# Interface edits in a minibinder against an OmpR/PhoB-type domain-containing protein

The target is an OmpR/PhoB-type domain-containing protein from Frankiaceae.

Target sequence: MHLDRASWEARADGRRLDLTYLEFEVLDFLVRSPGRVHSRAVLLRDVWGNQGEGGPVPGERSVDVLITRLRNKIGPGRRHEIETVRRVGYRYRPAEAAAQR

Starting binder: EEEEEEEELEELEEEYLEELAIIRAWYESYVNNGSSYSSLRFLARLIYRIWRYHVRRLMRRFPRRNRRRAYYRLRRAFRRVRRFIRRNIRRRRR

Co-folded model of the target and the binder:
């Protein structure tokens, strides 16, 4: 998985992914910290606005919808690299790291 | 070929409108809960980023002949949501 913020390009297996803005930002955030679990609230704050505390955050289900769409765009060969950690959030685990486990 | 291209444009446009709708729903939640001025300015910047990104998607994916109409549709939707948010910002400051 390769992302380039200067060009706003994301690639999987040499194929360019045609992501929306929010899908790109979520993927970029996850890939930067492989193995680290991020709560839905953290994803909303750090991806959507990087705001401090305060004010209501939109429903966390918006994150779930984005993750589902992102997995579908990545394709069947890599969709598992975005993991749901039940009751905690989401993380990125590259297939290479998963194979070593 | 031309039919396939129109379907791709509609799909891009639908995804863009959906992201704007998410931000609009967020904005309405903030207004109803007495949100701060800084939260509303943040949402205005976010829709601007969404718009810029999707214009770039459009220019990258589609030939010149179809880009103009799609560009104006994206801009119109952006301006509508921006106007809605900015109207509330001005009201709060006055």
């Amino acid at each position: 998985m390769h992302l380039d913020r200067a060009s706003w390009e994301a690639r999987a297996d040499g194929r360019r992914l045609d992501l929306t803005y929010l899908e790109f930002e979520v993927l970029d955030f996850l890939v930067r910290s492989p193995g680290r679990v991020h709560s839905r609230a953290v994803l909303l704050r750090d991806v959507w606005g990087n705001q401090g505390e305060g004010g209501p955050v939109p429903g966390e289900r918006s994150v779930d919808v984005l993750i589902t769409r992102l997995r579908n765009k990545i394709g069947p060969g890599r969709r598992h690299e975005i993991e749901t950690v039940r009751r905690v959030g989401y993380r990125y685990r590259p297939a290479e790291a998963a194979a070593q486990r | 070929e031309e039919e396939e291209e129109e379907e791709e444009l509609e799909e891009l446009e639908e995804e863009y409108l959906e992201e704007l709708a998410i931000i609009r729903a967020w904005y309405e939640s903030y207004v109803n809960n007495g949100s701060s001025y800084s939260s509303l300015r943040f949402l205005a910047r976010l829709i601007y980023r969404i718009w810029r990104y999707h214009v770039r998607r459009l220019m990258r994916r589609f030939p010149r002949r179809n880009r103009r109409r799609a560009y104006y549709r994206l801009r119109r939707a952006f301006r509508r949501v921006r106007r809605f948010i900015r109207r509330n910002i001005r009201r709060r400051r006055r």

All structures and outcomes come from comparing computer-predicted complexes, and none is measured.

(1) The starting binder, the first running best, receives F42->N, R45->H, H54->P and R57->H. F42 rests on target W48 and G49, H54 touches target T20, R57 forms a salt bridge with target D18, and R45 has no lasting partner. The variant is predicted to bind far worse and cannot be placed reliably. Proline may disrupt the binder's second helix, although its effect is not isolated.

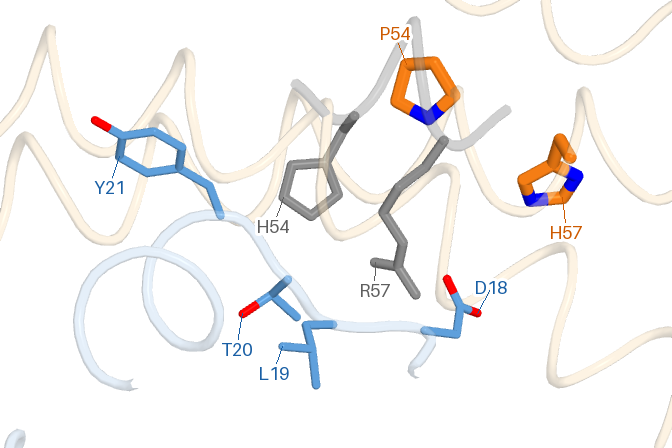
Binder edits R57->H and H54->P overlaid on the earlier pose, with old side chains gray, new ones orange, and target D18, L19, T20 and Y21 blue. Here and below, any dashes link polar atoms that lie close in one sampled model; the discussion ignores those that don't recur across predictions.

(2) The binder edits are Y30->A, I47->L, H54->D and V81->L. Y30 grazes target G55 and P56, H54 touches target T20, and the other two make no regular contact. This variant underperforms in silico. D54 only brushes target Y21, while binder I22, W26 and R49 gain interactions with target L66, L44 and Y21, respectively. These gains may not offset the loss of two rings.

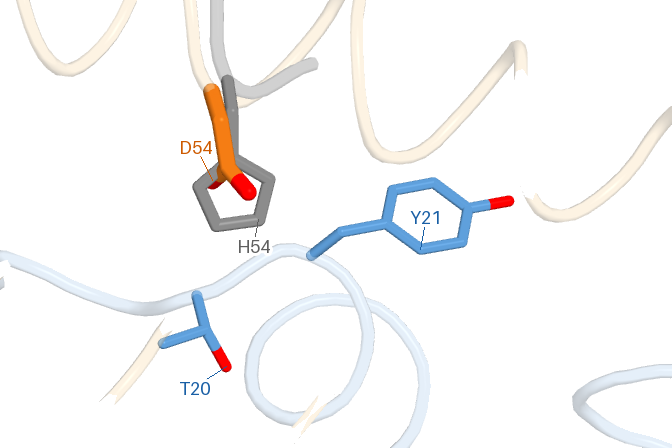
Binder edit H54->D beside target T20 and Y21.

(3) S29->P, R49->Y, R57->E and R61->G are made together. Binder S29 skims target P56, R49 lies against target Y21, and R57 and R61 both pair with target D18. The calculation strongly disfavors the variant and leaves its binding mode uncertain. Acidic D18 would lose both positive partners and face a glutamate, while proline and glycine may weaken the helices.

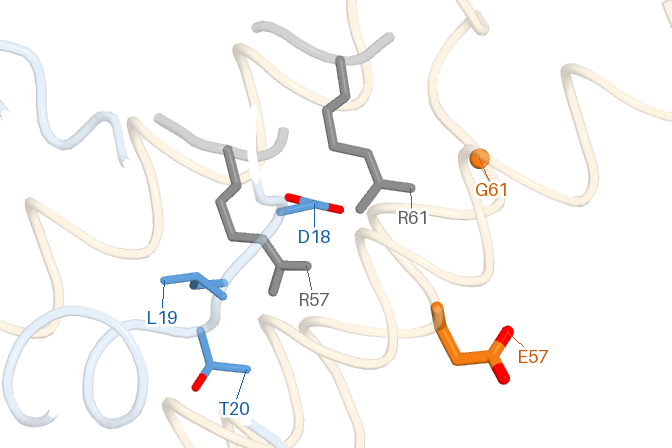
Binder edits R57->E and R61->G overlaid on the earlier pose, near target D18, L19 and T20.

(4) This variant carries E15->V, W26->G, N33->E and I50->Y. Binder E15 touches target T20 and pairs with target K73; W26 covers target W48 and P58; N33 meets target P56; and I50 meets target Y21. The set is predicted to be very harmful, and no dependable complex emerges. Removing both a large aromatic surface and a salt bridge is a plausible cause.

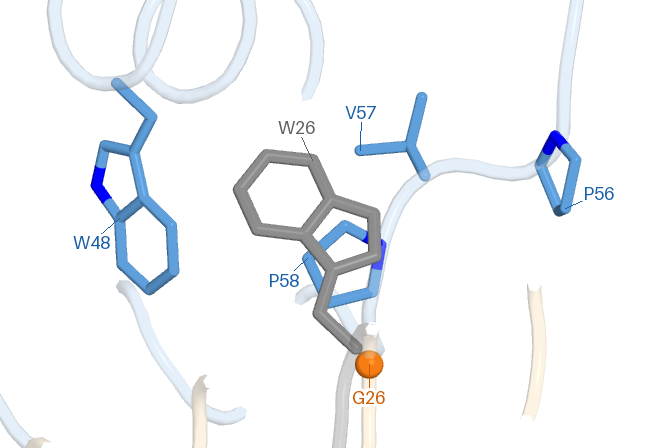
Binder edit W26->G overlaid on the earlier pose, facing target W48, P56 and P58.

(5) E15->K, E18->R and E19->Q replace acids on the binder's first helix. E15 and E18 pair with target K73 and R69, respectively, and E19 hydrogen-bonds to target T20 and the backbone of target L22. The edits are expected to reduce affinity sharply. The new contacts are unresolved, but both charge reversals probably turn attraction into repulsion.

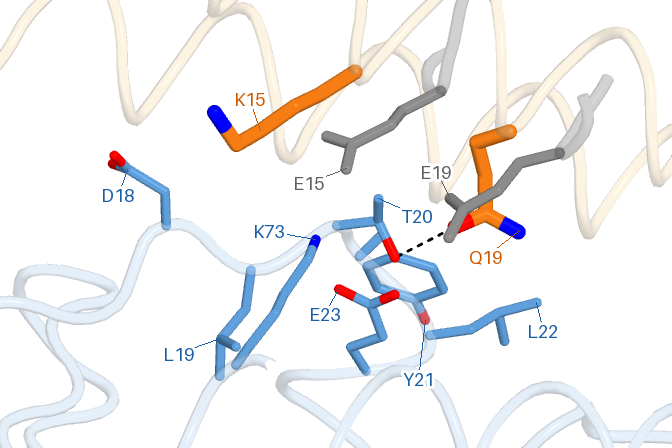
Binder edits E19->Q and E15->K near target T20, L22 and K73.

(6) The edits are E15->D, E18->I, E19->L and L46->W. The three binder glutamates make the polar contacts just described, and L46 leans on target Y21. Predicted binding is much worse, with no settled placement. Isoleucine and leucine side chains cannot hydrogen-bond, and the shorter aspartate may fail to reach target K73.

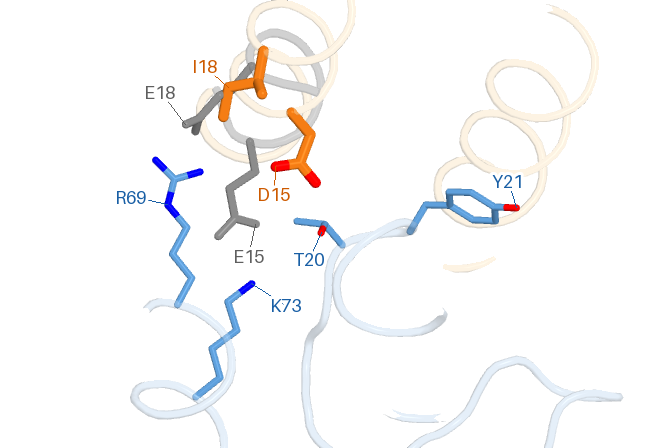
Binder edits E15->D and E18->I overlaid on the earlier pose, near target T20, R69 and K73.

(7) The binder's second helix receives R45->H, L46->K, Y53->E and R57->D. Y53 nestles among target W8, L19, T20, Y21 and F24, hydrogen-bonding to the L19 backbone. L46 touches target Y21, R57 pairs with target D18, and R45 is unengaged. The variant underperforms badly in silico, and its position is uncertain. It likely places charge in a largely hydrophobic pocket and repels D18.

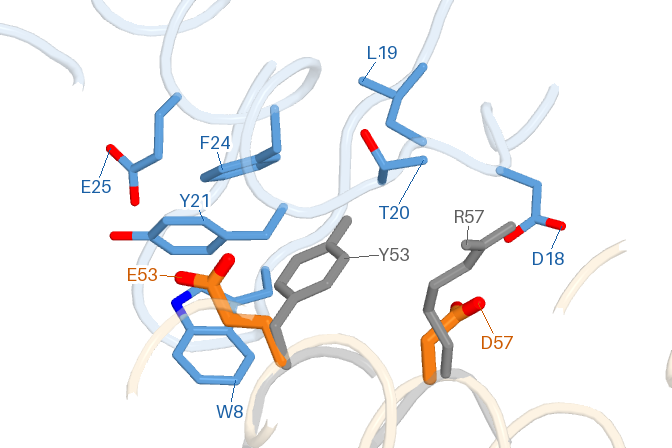
Binder edits Y53->E and R57->D overlaid on the earlier pose, near target W8, D18, Y21 and F24.

(8) E18->D, R45->V, H54->K and R57->K are combined. Binder E18, H54 and R57 contact target R69, T20 and D18, respectively, while R45 lacks a partner. The combination is heavily disfavored by the calculation, which yields no trustworthy arrangement. Positions 18 and 57 keep their charges, so side-chain reach may matter, or lysine may suit position 54 poorly.

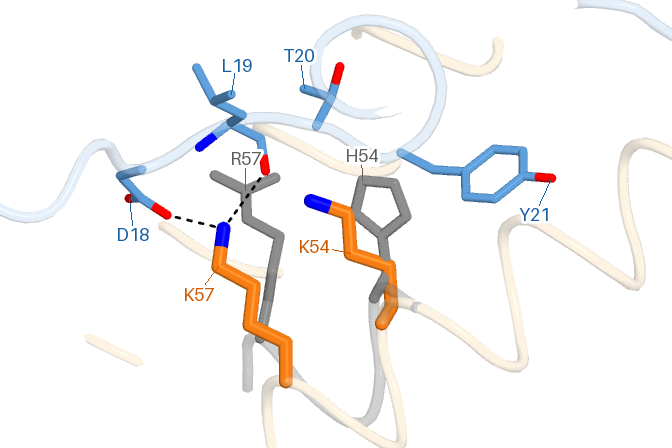
Binder edits R57->K and H54->K beside target D18, T20 and Y21.

(9) The binder takes E19->Q, R52->M and R61->M. E19 hydrogen-bonds to target T20 and L22, R52 grazes target W8, and R61 pairs with target D18. A large drop in affinity is expected, and the contacts cannot be assigned. Methionine cannot keep the salt bridge, and neutral glutamine may accept hydrogen bonds less strongly than glutamate.

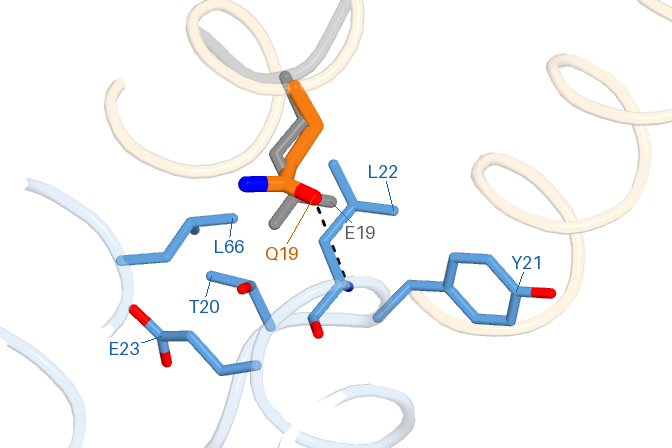
Binder edit E19->Q near target T20, Y21 and L22.

(10) This variant combines E19->V, F42->L, R49->S and R57->G. Binder E19 engages target T20 and L22, F42 target W48 and G49, R49 target Y21, and R57 target D18. It is predicted to bind far worse, without a well-defined complex. Smaller side chains probably strip away polar bonds and packing together.

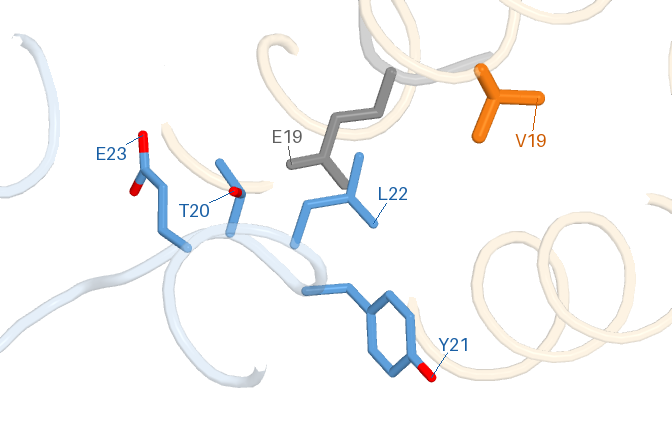
Binder edit E19->V overlaid on the earlier pose, near target T20, Y21 and L22.

(11) The edits are E18->N, R49->K, R52->H and R60->W. Binder E18 pairs with target R69, R49 lies on target Y21, R52 grazes target W8, and R60 sits near the likewise positive target R16. The calculation favors the variant, which becomes the running best. W60 lies against target R16 and D18, H52 settles on W8, K49 keeps Y21, and N18 loses the salt bridge. Exchanging repulsion for packing at position 60 may contribute, though no edit is tested alone.

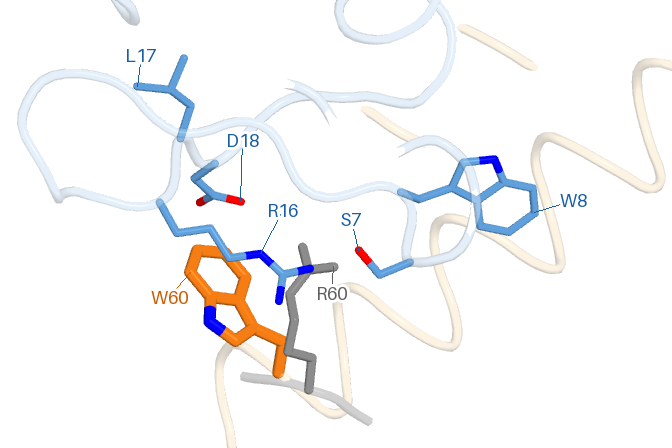
Binder edit R60->W beside target R16 and D18.

(12) Y30->D, S39->G and K49->R are applied to the running best. Here binder Y30 hydrogen-bonds to target N50, S39 skims target Q51 and E53, and K49 touches target Y21. The set is predicted to be harmful. D30 and G39 disengage, although R49 adds a hydrogen bond to Y21 and nearby packing shifts. A looser hold on the target loop around N50 may explain the result.

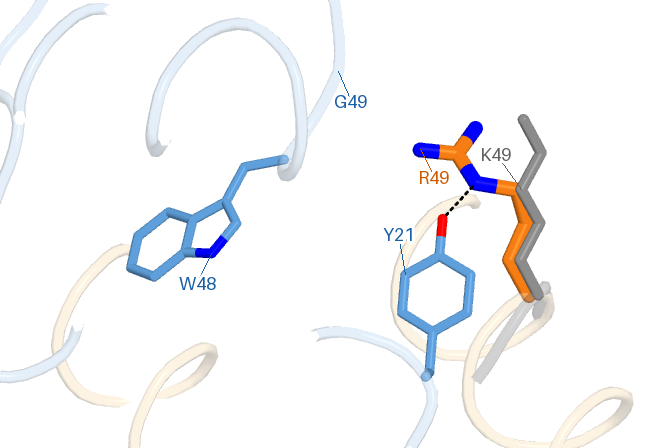
Binder edit K49->R near target Y21, W48 and G49.

(13) The binder receives E7->R, Y37->E, F42->N and R56->H. E7 and Y37 have no regular partners, F42 rests on target W48 and G49, and R56 on target W8. The edits are expected to enhance affinity, and all pass into the running best. N42 hydrogen-bonds to the G49 backbone, and H56 to the backbone of target S7 while retaining W8. These polar contacts may supply the gain, and F42->N now seems an unlikely sole cause of the loss in variant 1.

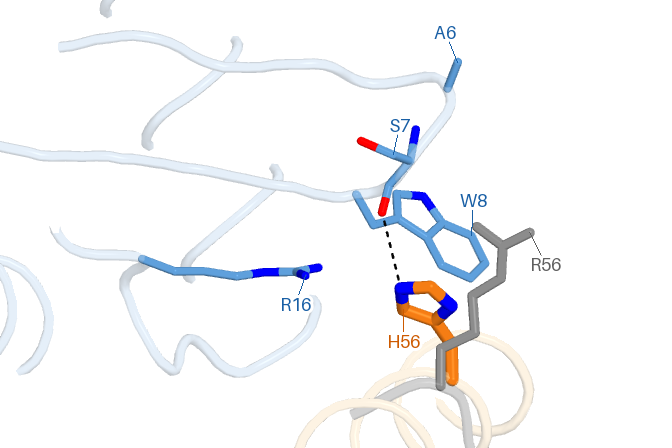
Binder edit R56->H near target S7, W8 and R16.

(14) E15->D, I50->F and Y53->Q are made together. Binder E15 contacts target T20 and K73, I50 touches target Y21, and Y53 fills the pocket lined by target W8 and F24. In silico, the variant greatly underperforms the running best and finds no reliable placement. Losing the pocket's aromatic occupant is a likely cause, though a shorter acid or bulkier F50 could contribute.

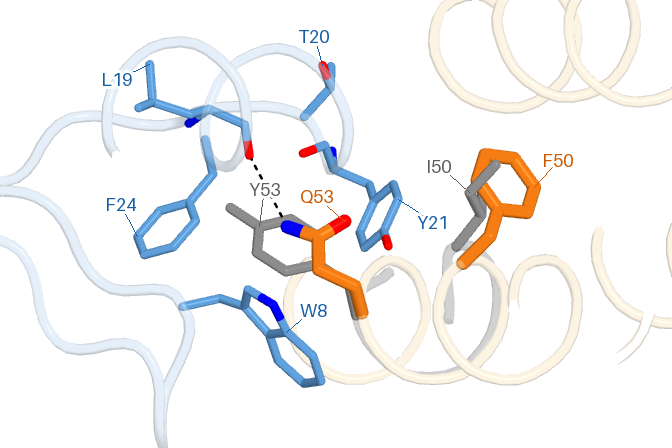
Binder edits Y53->Q and I50->F among target W8, Y21 and F24.

(15) The edits are Y30->W, K49->M, Y53->L and R57->Y. Binder Y30 bonds to target N50, K49 touches target Y21, Y53 occupies the pocket, and R57 engages target D18 and L19. Much worse binding is predicted, with the geometry unresolved. Leucine is hydrophobic but may not substitute for a flat ring, and tyrosine cannot form the D18 salt bridge.

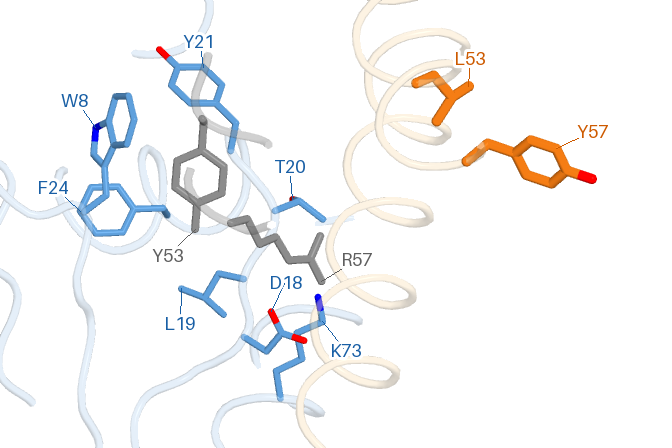
Binder edits Y53->L and R57->Y overlaid on the earlier pose, near target W8, D18 and F24.

(16) This variant carries S39->R, H52->R and Y53->F. Binder S39 now hydrogen-bonds to target E53, H52 only brushes target W8, and Y53 fills the pocket while bonding to the backbone of target L19. The set is predicted to be helpful and gives the new running best. R39 forms a salt bridge with E53 and bonds to the backbone of target Q51 and G52, while R52 lies on W8. F53 keeps the pocket contacts without the hydrogen bond, suggesting that the ring matters more than the hydroxyl. The firmer hold on the loop may explain the gain.

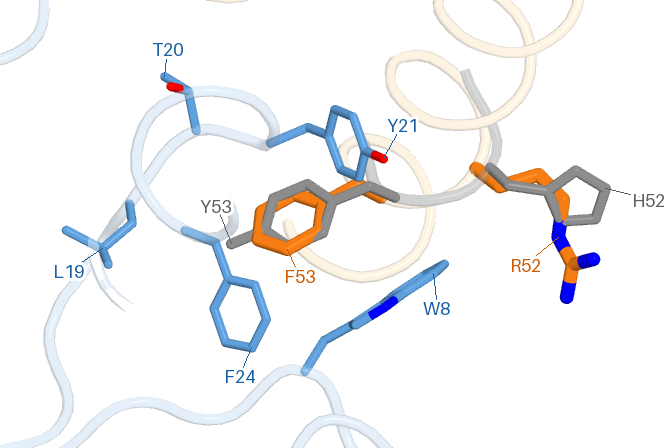
Binder edits Y53->F and H52->R among target W8, L19, Y21 and F24.

(17) E15->A, L46->V, R52->M and F53->K are combined. Binder E15 contacts target T20 and K73, L46 now touches target W48, R52 lies on target W8, and F53 fills the pocket. The calculation strongly disfavors the variant and cannot position it with confidence. Burying lysine and losing the K73 salt bridge are both probably costly.

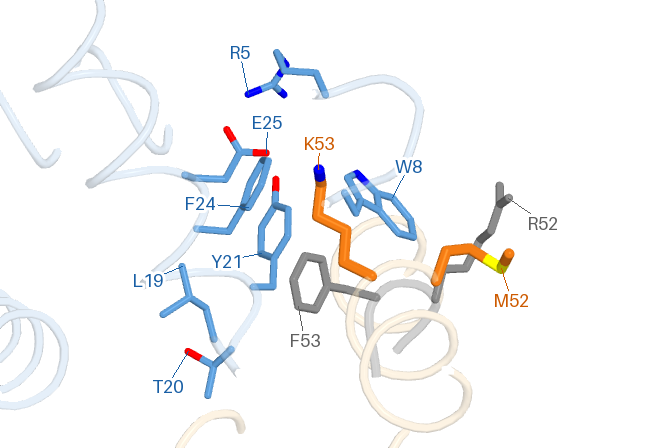
Binder edits F53->K and R52->M overlaid on the earlier pose, near target W8, Y21 and F24.

The overall best is variant 16, which is predicted to bind far better than the start, with a confidently modelled interface. It carries E7->R, E18->N, Y37->E, S39->R, F42->N, R49->K, Y53->F, R56->H and R60->W.

Final binder: EEEEEERELEELEEEYLNELAIIRAWYESYVNNGSSESRLRNLARLIYKIWRFHVHRLMWRFPRRNRRRAYYRLRRAFRRVRRFIRRNIRRRRR

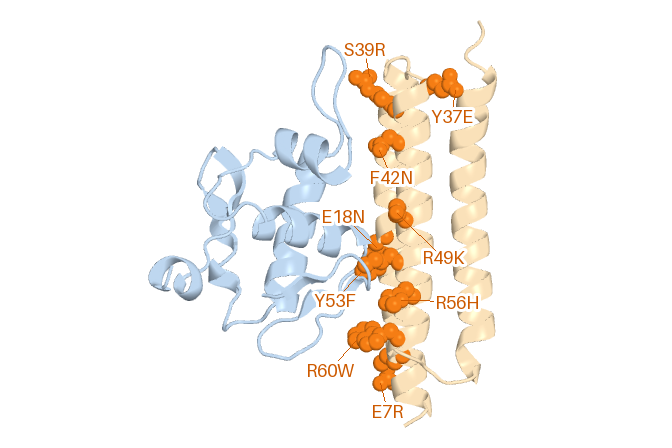
The final complex, with the target pale blue, the binder pale orange and side chains that differ from the start as orange spheres.

Because edits always come in groups, the preferences at single positions are inferred. The predictions favor phenylalanine or tyrosine at binder position 53, seated among target W8, L19, T20, Y21 and F24. They favor keeping binder E15 opposite target K73, E19 against target T20 and the adjoining backbone, and R57 and R61 around target D18. The salt bridge to target R69 appears dispensable. Further packing comes from binder W26 and L46 on target W48, K49 and I50 on target Y21, H54 on target T20, and R52 and H56 on target W8.

At the edges, the favored designs put binder W60 against target R16 and offer polar side chains, binder Y30, R39 and N42, to the target stretch from W48 to E53. The predictions disfavor variants that put a nonaromatic residue at position 53, replace binder E15, E19, H54, R57 or R61, even with similar side chains, or introduce proline or glycine into the contacting helices.